# Reading a Nanobody Interface, One Change at a Time

Let's start with the surface our binder covers. It is a patch of the Actinomycetes plasmid stabilization protein, built from neighboring strands, the loops beside them and the edge of a helix. Greasy side chains sit close to charged ones, so a binder here has to satisfy both.

The target sequence, which may be one domain of the protein: MSDWTWEYLPDAENVVGGLDPQIKHDVERLAQRLADAAAVKYLGDPPIHESGVSRLLDHAEGRLIVWYQEHRRLTTVLIIRVQHWPESDAP

The binder is a nanobody, and it starts out as: DVQLVESGGGSVQAGGSLRLSCAASGKNITILEVGWFRQAPGKEREGVAAGRVRRNTFYYADSVKGRFTVSLDNAENTVYLQMNSLKPEDTALYYCAAEVFSMSPGGDPSFDDYWGQGTQVTVSS

In silico complex, binder last:
């Protein structure tokens, strides 16, 4: 159904390079859901000849905030920044 | 600031080859899409080749398919158009255009389109 995908921009090392592997997996699952949502959001829209890049968006989920943009011409969700804070262990 | 700098144009005889270059200058930039276009005198500009650089997916006009090839050098932010088996009807001013991602010093993403000034290709009989 969806021809939308997602990518890290500029690359994975710059965006999630310092994160634990499990957190990276969580980011990737979220990114896929954002791409699927974008496919529905823009379903049936006419083709555009301009970039059609959204403003910078964010999605917060648990201890994770993902900053992203929707690029309509590329049909790609671009993951720009990720912030994660671990569960507190100490008072 | 980002600039596209074209080079590699010139004159060749029919059957010859040329390689055009389109280099993007600037720090912390990423080329997302590229297009090569041409315009002969008295004709409308036409697309020659285009594609998504990061997916290594390129499309060609029927008139050049099999003769022209786009390639890239990510380390130098440079896109090439290899033109083989050139014909007099390939004579035109060739332009590159690219969509470029960059980050401002404040961390703001930017997506902008740039065009080169064009480079002349002349193919004689």
């Amino acid at each position: 159904m969806s021809d939308w995908t997602w990518e890290y921009l500029p690359d994975a090392e710059n965006v999630v390079g310092g994160l634990d592997p499990q957190i990276k997996h969580d980011v990737e699952r979220l990114a896929q859901r954002l791409a699927d949502a974008a496919a529905v959001k823009y379903l049936g829209d006419p083709p555009i000849h301009e970039s059609g890049v959204s403003r910078l968006l964010d999605h917060a989920e648990g201890r994770l905030i993902v900053w992203y943009q929707e690029h309509r011409r590329l049909t790609t969700v671009l993951i720009i920044r990720v912030q994660h804070w671990p569960e507190s262990d100490a008072p | 600031d980002v600039q596209l700098v074209e080079s590699g144009g010139g004159s060749v005889q029919a059957g010859g080859s040329l390689r055009l270059s389109c280099a993007a200058s600037g720090k912390n930039i990423t080329i997302l899409e590229v297009g090569w276009f041409r315009q002969a005198p008295g004709k409308e500009r036409e697309g020659v080749a285009a594609g998504r650089v990061r997916r290594n997916t390129f499309y060609y006009a029927d008139s050049v398919k099999g003769r022209f090839t786009v390639s890239l050098d990510n380390a130098e932010n440079t896109v090439y158009l290899q033109m083989n088996s050139l014909k007099p009807e390939d004579t035109a001013l060739y332009y590159c255009a690219a969509e470029v991602f960059s980050m401002s010093p404040g961390g703001d993403p930017s997506f902008d389109d740039y065009w080169g000034q064009g480079t002349q290709v002349t193919v004689s009989s």

Residues are numbered sequentially along each chain, not by an antibody scheme. Structures and outcomes alike are computed: the direction in which each change moves binding is a prediction that no measurement has confirmed.

On the target, Leu9, Val53, Leu78 and Ile80 offer greasy contact. Glu7 brings negative charge, Arg73 brings positive charge, and Gln69 and His71 are polar. The binder meets them with all three of its variable loops. In CDR1, Glu33 forms a salt bridge with target Arg73. In CDR2, Arg54 and Arg55 both pair with target Glu7. In CDR3, Glu99 reaches target His71 and Arg73, while Phe101, Met103 and Phe111 supply the hydrophobic contact.

Each variant is compared with the working design, meaning the best predicted so far. A change is carried forward only if its variant takes that place.

## 1. F58W and F111Y

We begin with two aromatic swaps. Phe58, in CDR2, has no steady contact with the target. Phe111, in CDR3, lies against target Leu9, Val53, Gln69, His71 and Leu78. They become Trp and Tyr.

Predicted affinity is essentially unchanged, and the working design stays as it was. Trp58 still finds no steady partner. Tyr111 keeps all the contacts of Phe111 and adds a hydrogen bond to target Gln69. The tyrosine evidently fits, but the contacts don't explain why the extra bond brings no predicted gain in this pair.

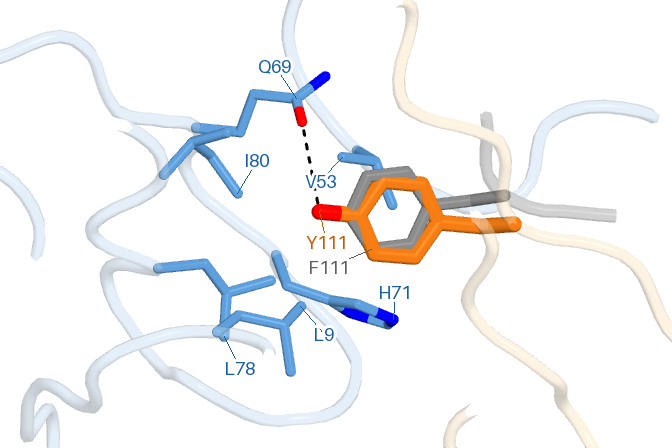
The F111Y change, with the old side chain in gray, the new one in orange, and target residues Leu9, Val53, Gln69, His71, Leu78 and Ile80 in blue. Here and below, any dashes link polar atoms that lie close in one sampled model; the description keeps to bonds found in a majority of the models.

## 2. E33R and F111L

Now a charge reversal in CDR1 joins a change in CDR3. Glu33 touches target Arg73 and Leu74 and forms a salt bridge with Arg73; it becomes Arg. Phe111, in its hydrophobic spot, becomes Leu.

The pair is predicted to impair binding, so neither change is kept. The model gives no pose we can trust, which leaves the new contacts unreadable. A likely factor is that Arg33 would bring positive charge towards the already positive Arg73. Leu111 is also smaller than Phe and lacks its ring, and we can't divide the blame between the two.

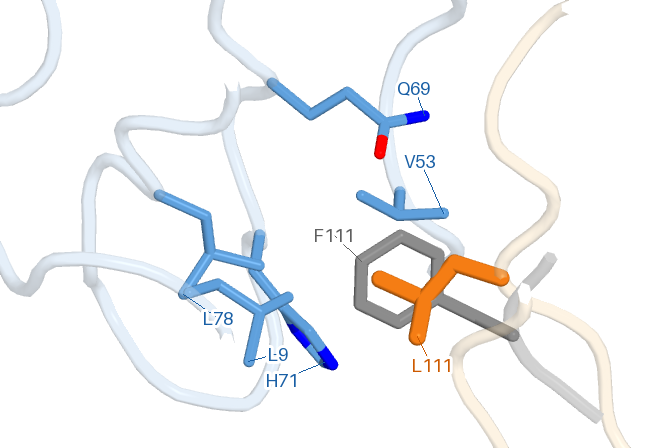
The F111L change beside target residues Leu9, Val53, Gln69, His71 and Leu78.

## 3. E99Y and F101I

Both changes here are in CDR3. Glu99 hydrogen-bonds to target His71 and forms a salt bridge with target Arg73. Phe101 rests against target Leu9 and Ile80. Glu99 becomes Tyr and Phe101 becomes Ile.

Predicted affinity is far lower, and the working design is retained. Again there is no reliable pose to read. Tyrosine can't supply the negative charge that glutamate offers Arg73, which may be part of the trouble, but the share owed to F101I stays unknown.

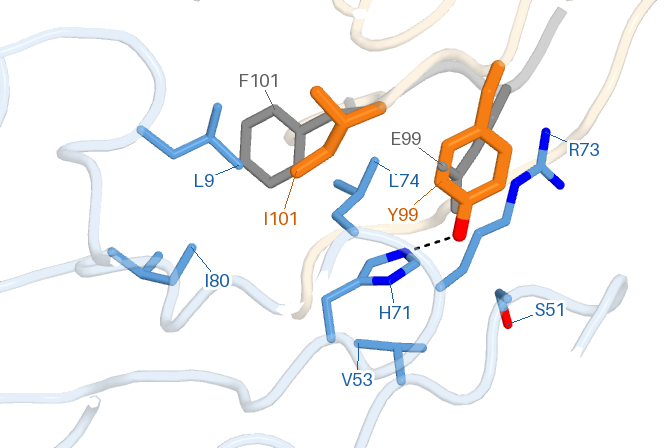
The E99Y and F101I changes, with target residues Leu9, Ser51, Val53, His71, Arg73, Leu74 and Ile80.

## 4. R52F and Y59H

We move to CDR2. The Arg52 side chain hydrogen-bonds to the backbone of target Arg73 and Leu74, and also touches Leu74. Tyr59 makes no steady target contact. They become Phe and His.

This variant is predicted to improve binding, and it becomes the working design with both changes in place. Phe52 gives up the hydrogen bonds but holds on to Leu74, while His59 remains without a steady partner. A hydrophobic ring plausibly suits greasy Leu74, and it keeps another positive charge away from Arg73. Still, the two changes arrived together, so R52F can't claim the gain alone.

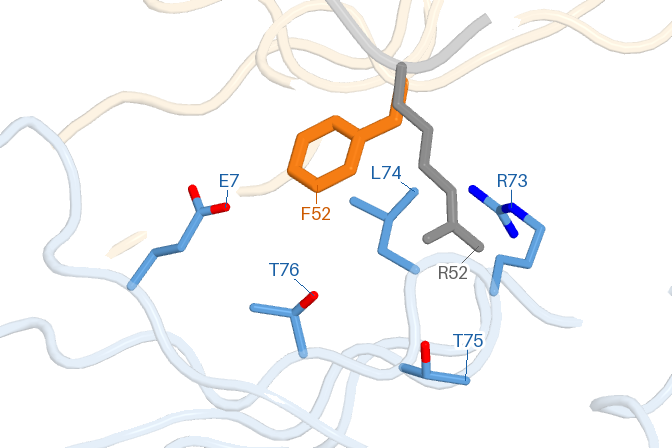
The R52F change beside target residues Glu7, Arg73, Leu74, Thr75 and Thr76.

## 5. E99A and F101Y

We return to the CDR3 pair with different replacements. Glu99, still bonded to target His71 and Arg73, becomes Ala. Phe101, still against target Leu9 and Ile80, becomes Tyr.

The pair is predicted to diminish binding sharply, and the working design doesn't move. No dependable pose comes back. Alanine is short and uncharged, so it can't replace the salt bridge to Arg73; that is a probable contributor, though F101Y may matter as well.

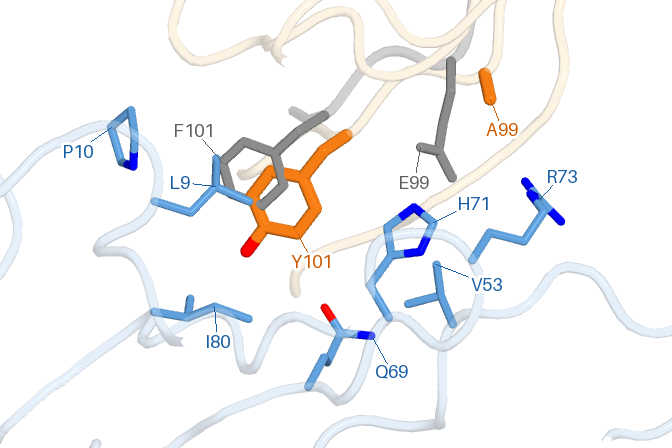
The F101Y and E99A changes, with target residues Leu9, Pro10, Val53, Gln69, His71, Arg73 and Ile80.

## 6. F101L and D108Q

Phe101 changes again, this time to Leu, giving up the ring that meets target Leu9 and Ile80. Further along CDR3, Asp108 comes only marginally near target Arg81, and it becomes Gln.

Predicted affinity drops a long way, and both changes are set aside. The pose is too uncertain to show what replaces the old contacts. Leucine is greasy but smaller than phenylalanine and not aromatic, so a poorer fill is one possible reason. The loss of charge at 108 can't be excluded.

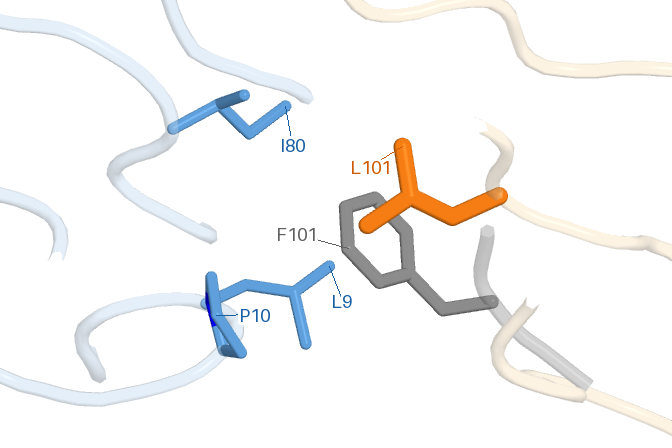
The F101L change beside target residues Leu9, Pro10 and Ile80.

## 7. F52K

Here is a single change at a position we have already met. Phe52, which lies on target Leu74, becomes Lys.

The prediction puts this variant level with the working design, which therefore keeps Phe52. Lys52 still touches Leu74, and its side chain hydrogen-bonds to the backbone of target Arg73. Nearby, binder Leu32 gains contact with Leu74, and the Arg55 side chain gains a hydrogen bond to the backbone of target Thr75. Perhaps the new polar contacts make up for the lost ring.

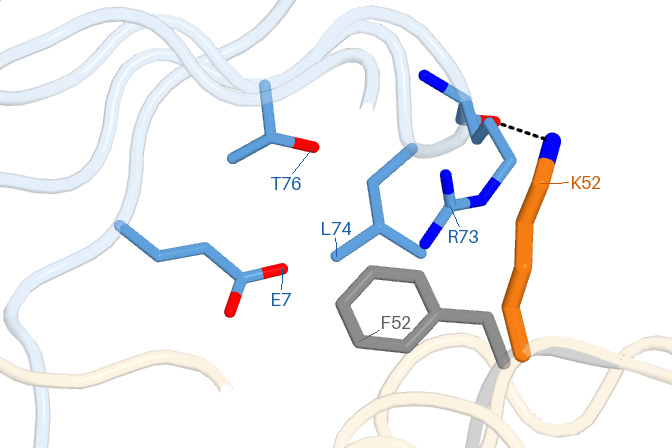
The F52K change beside target residues Glu7, Arg73, Leu74 and Thr76.

## 8. F111S

Phe111 changes alone. In the working design it lies against target Leu9, Val53, Gln69 and Leu78, and it becomes Ser.

This is predicted to impair binding severely, and Phe111 stays. The variant has no pose worth interpreting, but the chemistry is plain enough: serine is small and polar, and it probably leaves the hydrophobic contact with Leu9, Val53 and Leu78 largely unfilled.

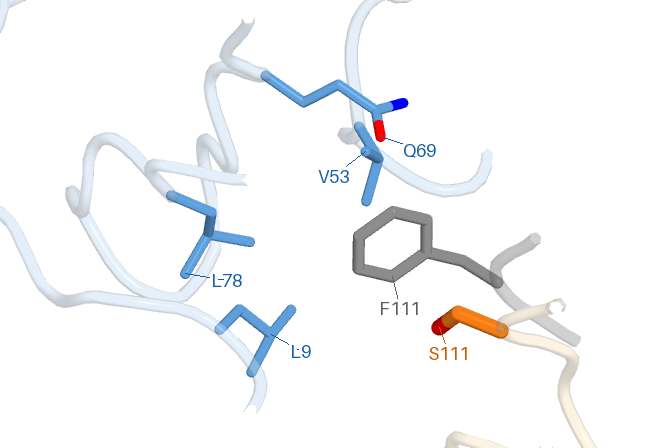
The F111S change, with the variant laid onto the earlier design's pose, near target residues Leu9, Val53, Gln69 and Leu78.

## 9. F52L

Back to CDR2, again with one change. Phe52, touching target Leu74, becomes Leu.

Predicted affinity is lower, so Phe52 remains. Leu52 does keep its contact with Leu74, yet binder Leu32 loses its hold on target Leu9. Leucine has neither the aromatic ring of Phe nor the charge of Lys, which could explain why it falls short where those two rank level.

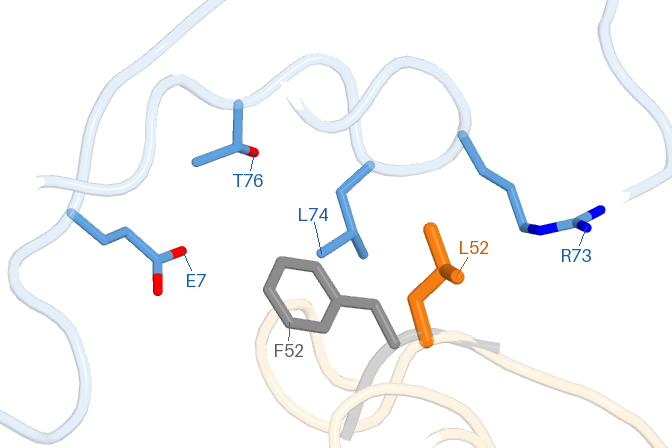
The F52L change beside target residues Glu7, Arg73, Leu74 and Thr76.

## 10. L32T and G107L

This variant spans two loops. Leu32, in CDR1, touches target Leu9 and becomes Thr. Gly107, in CDR3, makes a hydrogen bond through its backbone to target Arg81 and becomes Leu.

Together they are predicted to diminish binding, and neither is carried forward. Thr32 still reaches Leu9. Leu107 touches target Leu56, Trp67 and Arg81, but the backbone hydrogen bond is gone, and binder Pro109 loses target Ile80. The added bulk at 107 may disturb its surroundings, though L32T could share the responsibility.

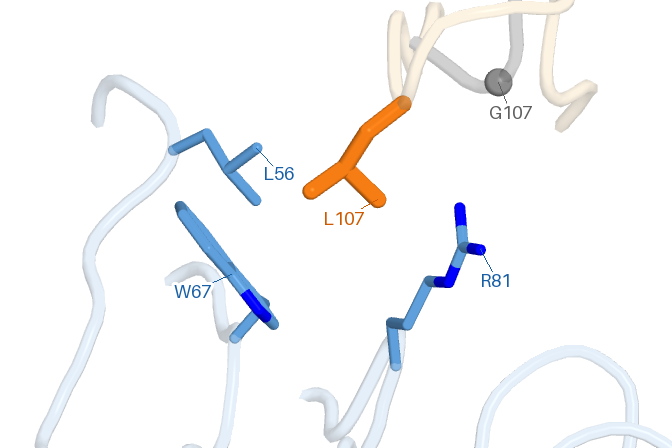
The G107L change beside target residues Leu56, Trp67 and Arg81.

## 11. E33V

Glu33 changes by itself this time. It touches target Arg73 and forms a salt bridge with it. It becomes Val.

Predicted binding is far weaker, and Glu33 is kept. The model can't place this variant with confidence. Valine carries no charge, so losing the partner of Arg73 is the natural inference.

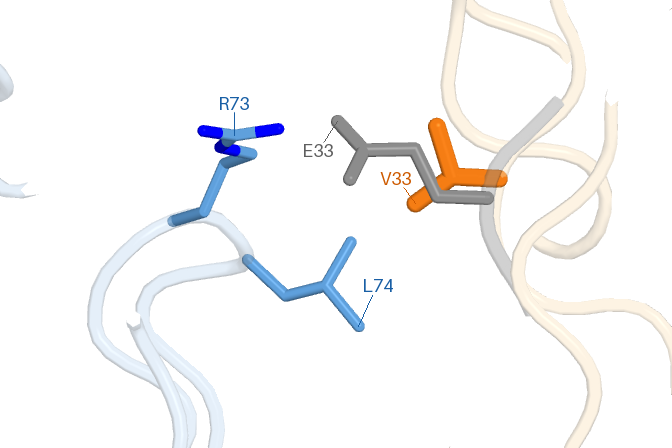
The E33V change beside target residues Arg73 and Leu74.

## 12. G107E and P109V

Two neighbors in CDR3 change here. Gly107, with its backbone hydrogen bond to target Arg81, becomes Glu. Pro109, touching target Leu56 and Ile80, becomes Val.

The pair is predicted to impair binding, and the working design holds. Glu107 does form a salt bridge with Arg81, as opposite charges should. Val109, however, keeps Ile80 and loses Leu56. That lost greasy contact may outweigh the new charge pair, but the changes were never separated.

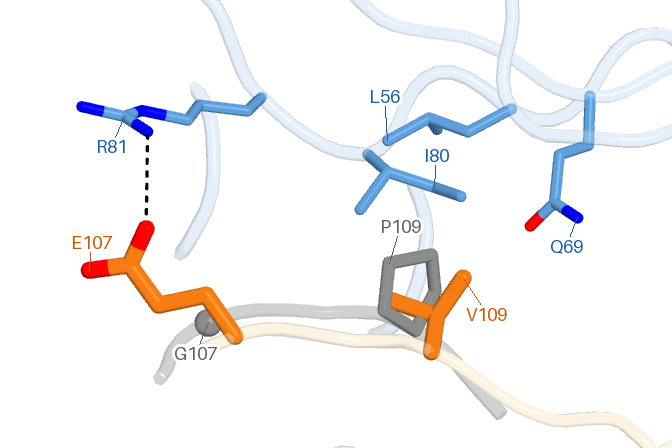
The P109V and G107E changes, with target residues Leu56, Gln69, Ile80 and Arg81.

## 13. L32H and P109L

Leu32, against target Leu9, becomes His. Pro109, against target Leu56 and Ile80, becomes Leu.

Predicted affinity is much lower, and both original residues stay. No trustworthy pose is available. Histidine is more polar than leucine and so perhaps a poorer match for Leu9. Beyond that, the contacts don't tell us which change does the damage.

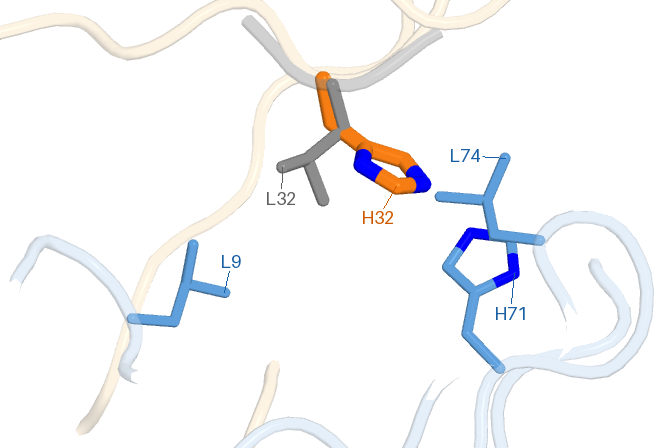
The L32H change, with the variant laid onto the earlier design's pose, near target residues Leu9, His71 and Leu74.

## 14. E99L

Glu99 now changes without company. It hydrogen-bonds to target His71 and forms a salt bridge with target Arg73. It becomes Leu.

The change is predicted to weaken binding greatly, so the glutamate remains. We have no firm pose for Leu99. Leucine is of moderate size but uncharged, which suggests that the charge on Glu99 matters more than the space it fills.

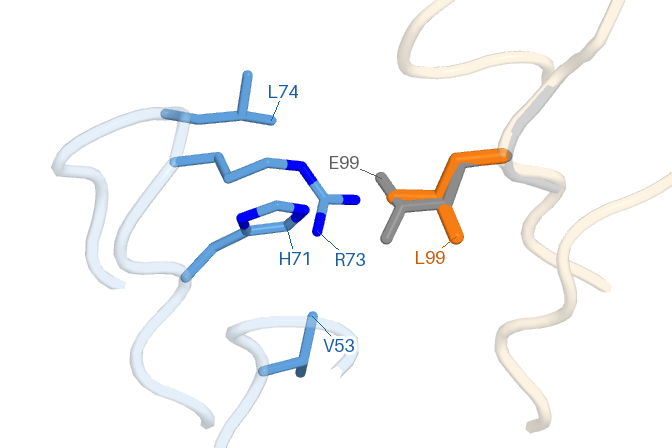
The E99L change, with the variant laid onto the earlier design's pose, near target residues Val53, His71, Arg73 and Leu74.

## 15. V34M and G106S

Neither residue here has a steady target contact. Val34, in CDR1, becomes Met, and Gly106, in CDR3, becomes Ser.

Predicted affinity is higher, and the working design now includes both changes. Met34 and Ser106 themselves still make no steady contact. The difference shows up in CDR2, where binder Arg55 gains contact with target Thr5 and loses its hydrogen bond to the backbone of target Leu74. An indirect effect seems likely, but the contacts don't establish one or say which change matters.

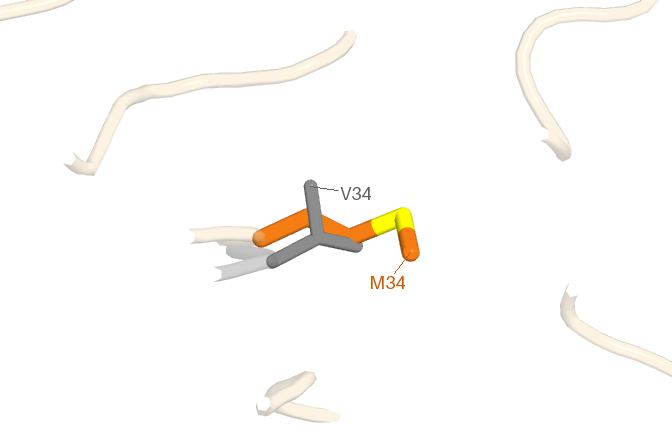
The V34M change, with no target residue close enough to be drawn.

## 16. R55E and D108E

Arg55, in CDR2, touches and hydrogen-bonds to target Thr5 and forms a salt bridge with target Glu7. It becomes Glu. Asp108, without a steady contact, becomes the slightly longer Glu.

The variant is predicted to impair binding, and Arg55 stays. Glu55 now sits close to Glu7, negative beside negative, while Glu108 gains nothing steady. Repulsion at 55 is the likelier cause, although D108E was not tested alone.

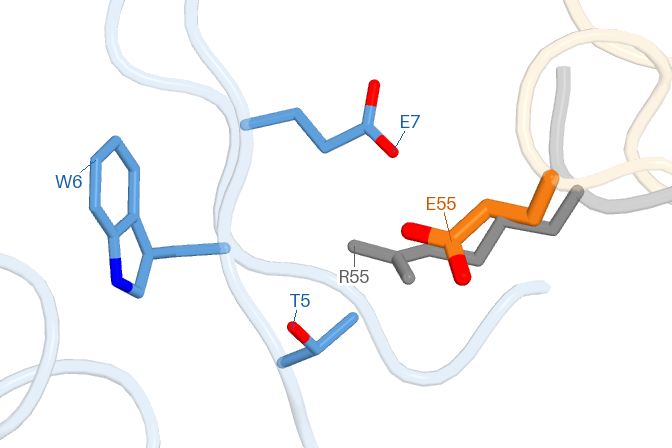
The R55E change beside target residues Thr5, Trp6 and Glu7.

## 17. F111Y

Here F111Y, first seen alongside F58W, comes alone and in the current working design. Phe111 lies against target Leu9, Val53, Gln69 and Leu78, and it becomes Tyr.

It is predicted to boost binding, and Tyr111 joins the working design. All four contacts survive, with a hydrogen bond to Gln69 added. Binder Pro109 trades target Ile80 for Gln69. Tyrosine probably succeeds by keeping the ring while giving polar Gln69 a partner. Whether F58W or the earlier background hid this benefit before, we can't say.

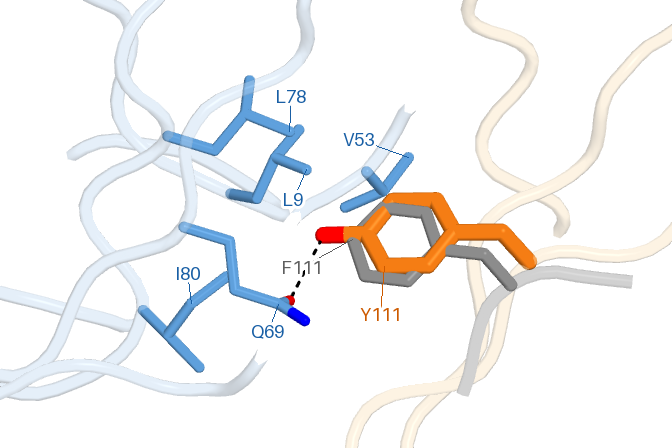
The F111Y change beside target residues Leu9, Val53, Gln69, Leu78 and Ile80.

## 18. T30L and F52L

Thr30, in CDR1, lies at the margin of target Leu9 and Pro10, and it becomes Leu. Phe52 now touches target Glu7, Leu74 and Thr76, and it also becomes Leu.

Predicted affinity is far lower, and the working design is unchanged. Leu30 makes firmer contact with Leu9 and Pro10, but Leu52 keeps only Leu74. Arg55 loses Thr5 and regains a hydrogen bond to the backbone of Leu74, while Pro109 swaps Gln69 for Ile80. The smaller side chain at 52 probably contributes, as F52L was also unfavorable alone; the effect of T30L remains unclear.

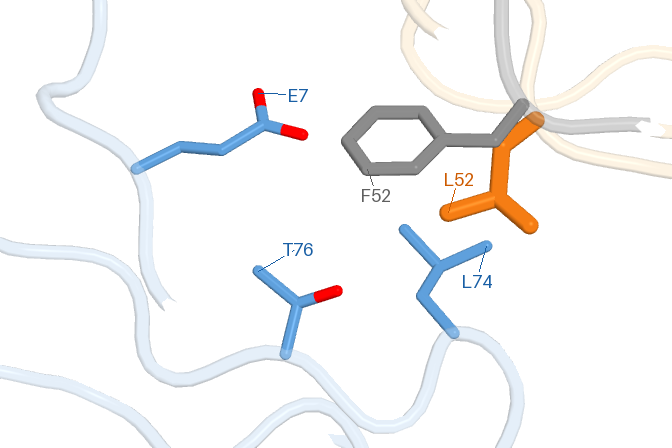
The F52L change beside target residues Glu7, Leu74 and Thr76.

## 19. R54G

Arg54, in CDR2, uses its side chain to hydrogen-bond to the backbone of target Tyr8 and Pro10. It becomes Gly.

This is predicted to reduce binding drastically, and Arg54 is kept. The resulting pose is not reliable. Glycine has no side chain to make those hydrogen bonds, which gives a straightforward likely reason.

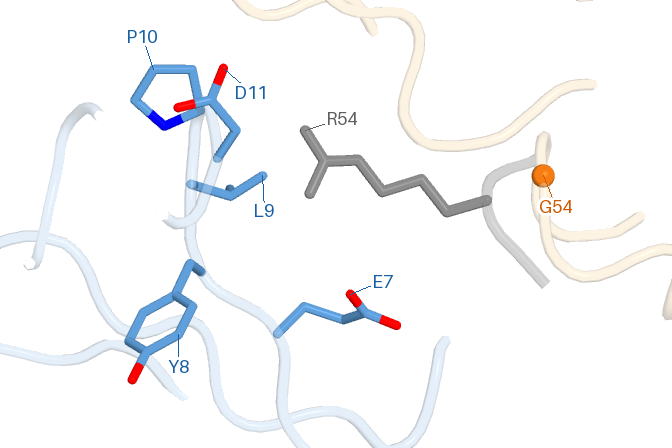
The R54G change, with the variant laid onto the earlier design's pose, near target residues Glu7, Tyr8, Leu9, Pro10 and Asp11.

## What this target wants from a binder

The best design overall is the one that entered the last comparison, carrying V34M, R52F, Y59H, G106S and F111Y: DVQLVESGGGSVQAGGSLRLSCAASGKNITILEMGWFRQAPGKEREGVAAGFVRRNTFHYADSVKGRFTVSLDNAENTVYLQMNSLKPEDTALYYCAAEVFSMSPSGDPSYDDYWGQGTQVTVSS

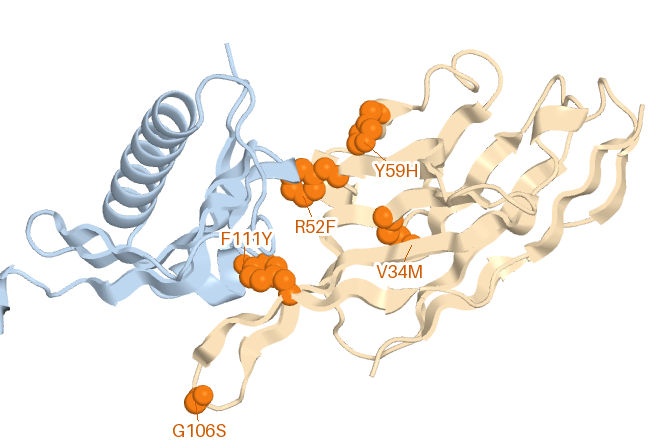
The whole final complex, with the target in pale blue, the binder in pale orange, and the side chains that differ from the start as orange spheres.

Its predicted affinity is far higher than that of the starting design, though its modelled interface deserves only moderate confidence. Of its five changes, only F111Y was also tested alone.

The predictions favor negative charge at binder positions 33 and 99, facing target Arg73. Removing either glutamate singly is predicted to be very harmful. They also favor arginine at 54, for the backbone of target Tyr8 and Pro10, and positive charge at 55, near target Glu7. The evidence at 55 is less clean, because R55E came with D108E.

Position 111 favors an aromatic ring, ideally tyrosine, which adds a hydrogen bond to target Gln69; serine is strongly disfavored. Position 101 appears to favor phenylalanine against target Leu9 and Ile80, but every replacement there came with another change. At 52, phenylalanine and lysine rank level, while leucine does worse.

Around positions 32, 107 and 109, the tested combinations all lower predicted affinity, so the original residues are the safer choice, without a verdict on any single one. The things to avoid are like charges facing each other, lost charge opposite Arg73, and small polar side chains in the greasy pocket around 111. And a new contact is no guarantee: several variants gain one and are still predicted to bind less well.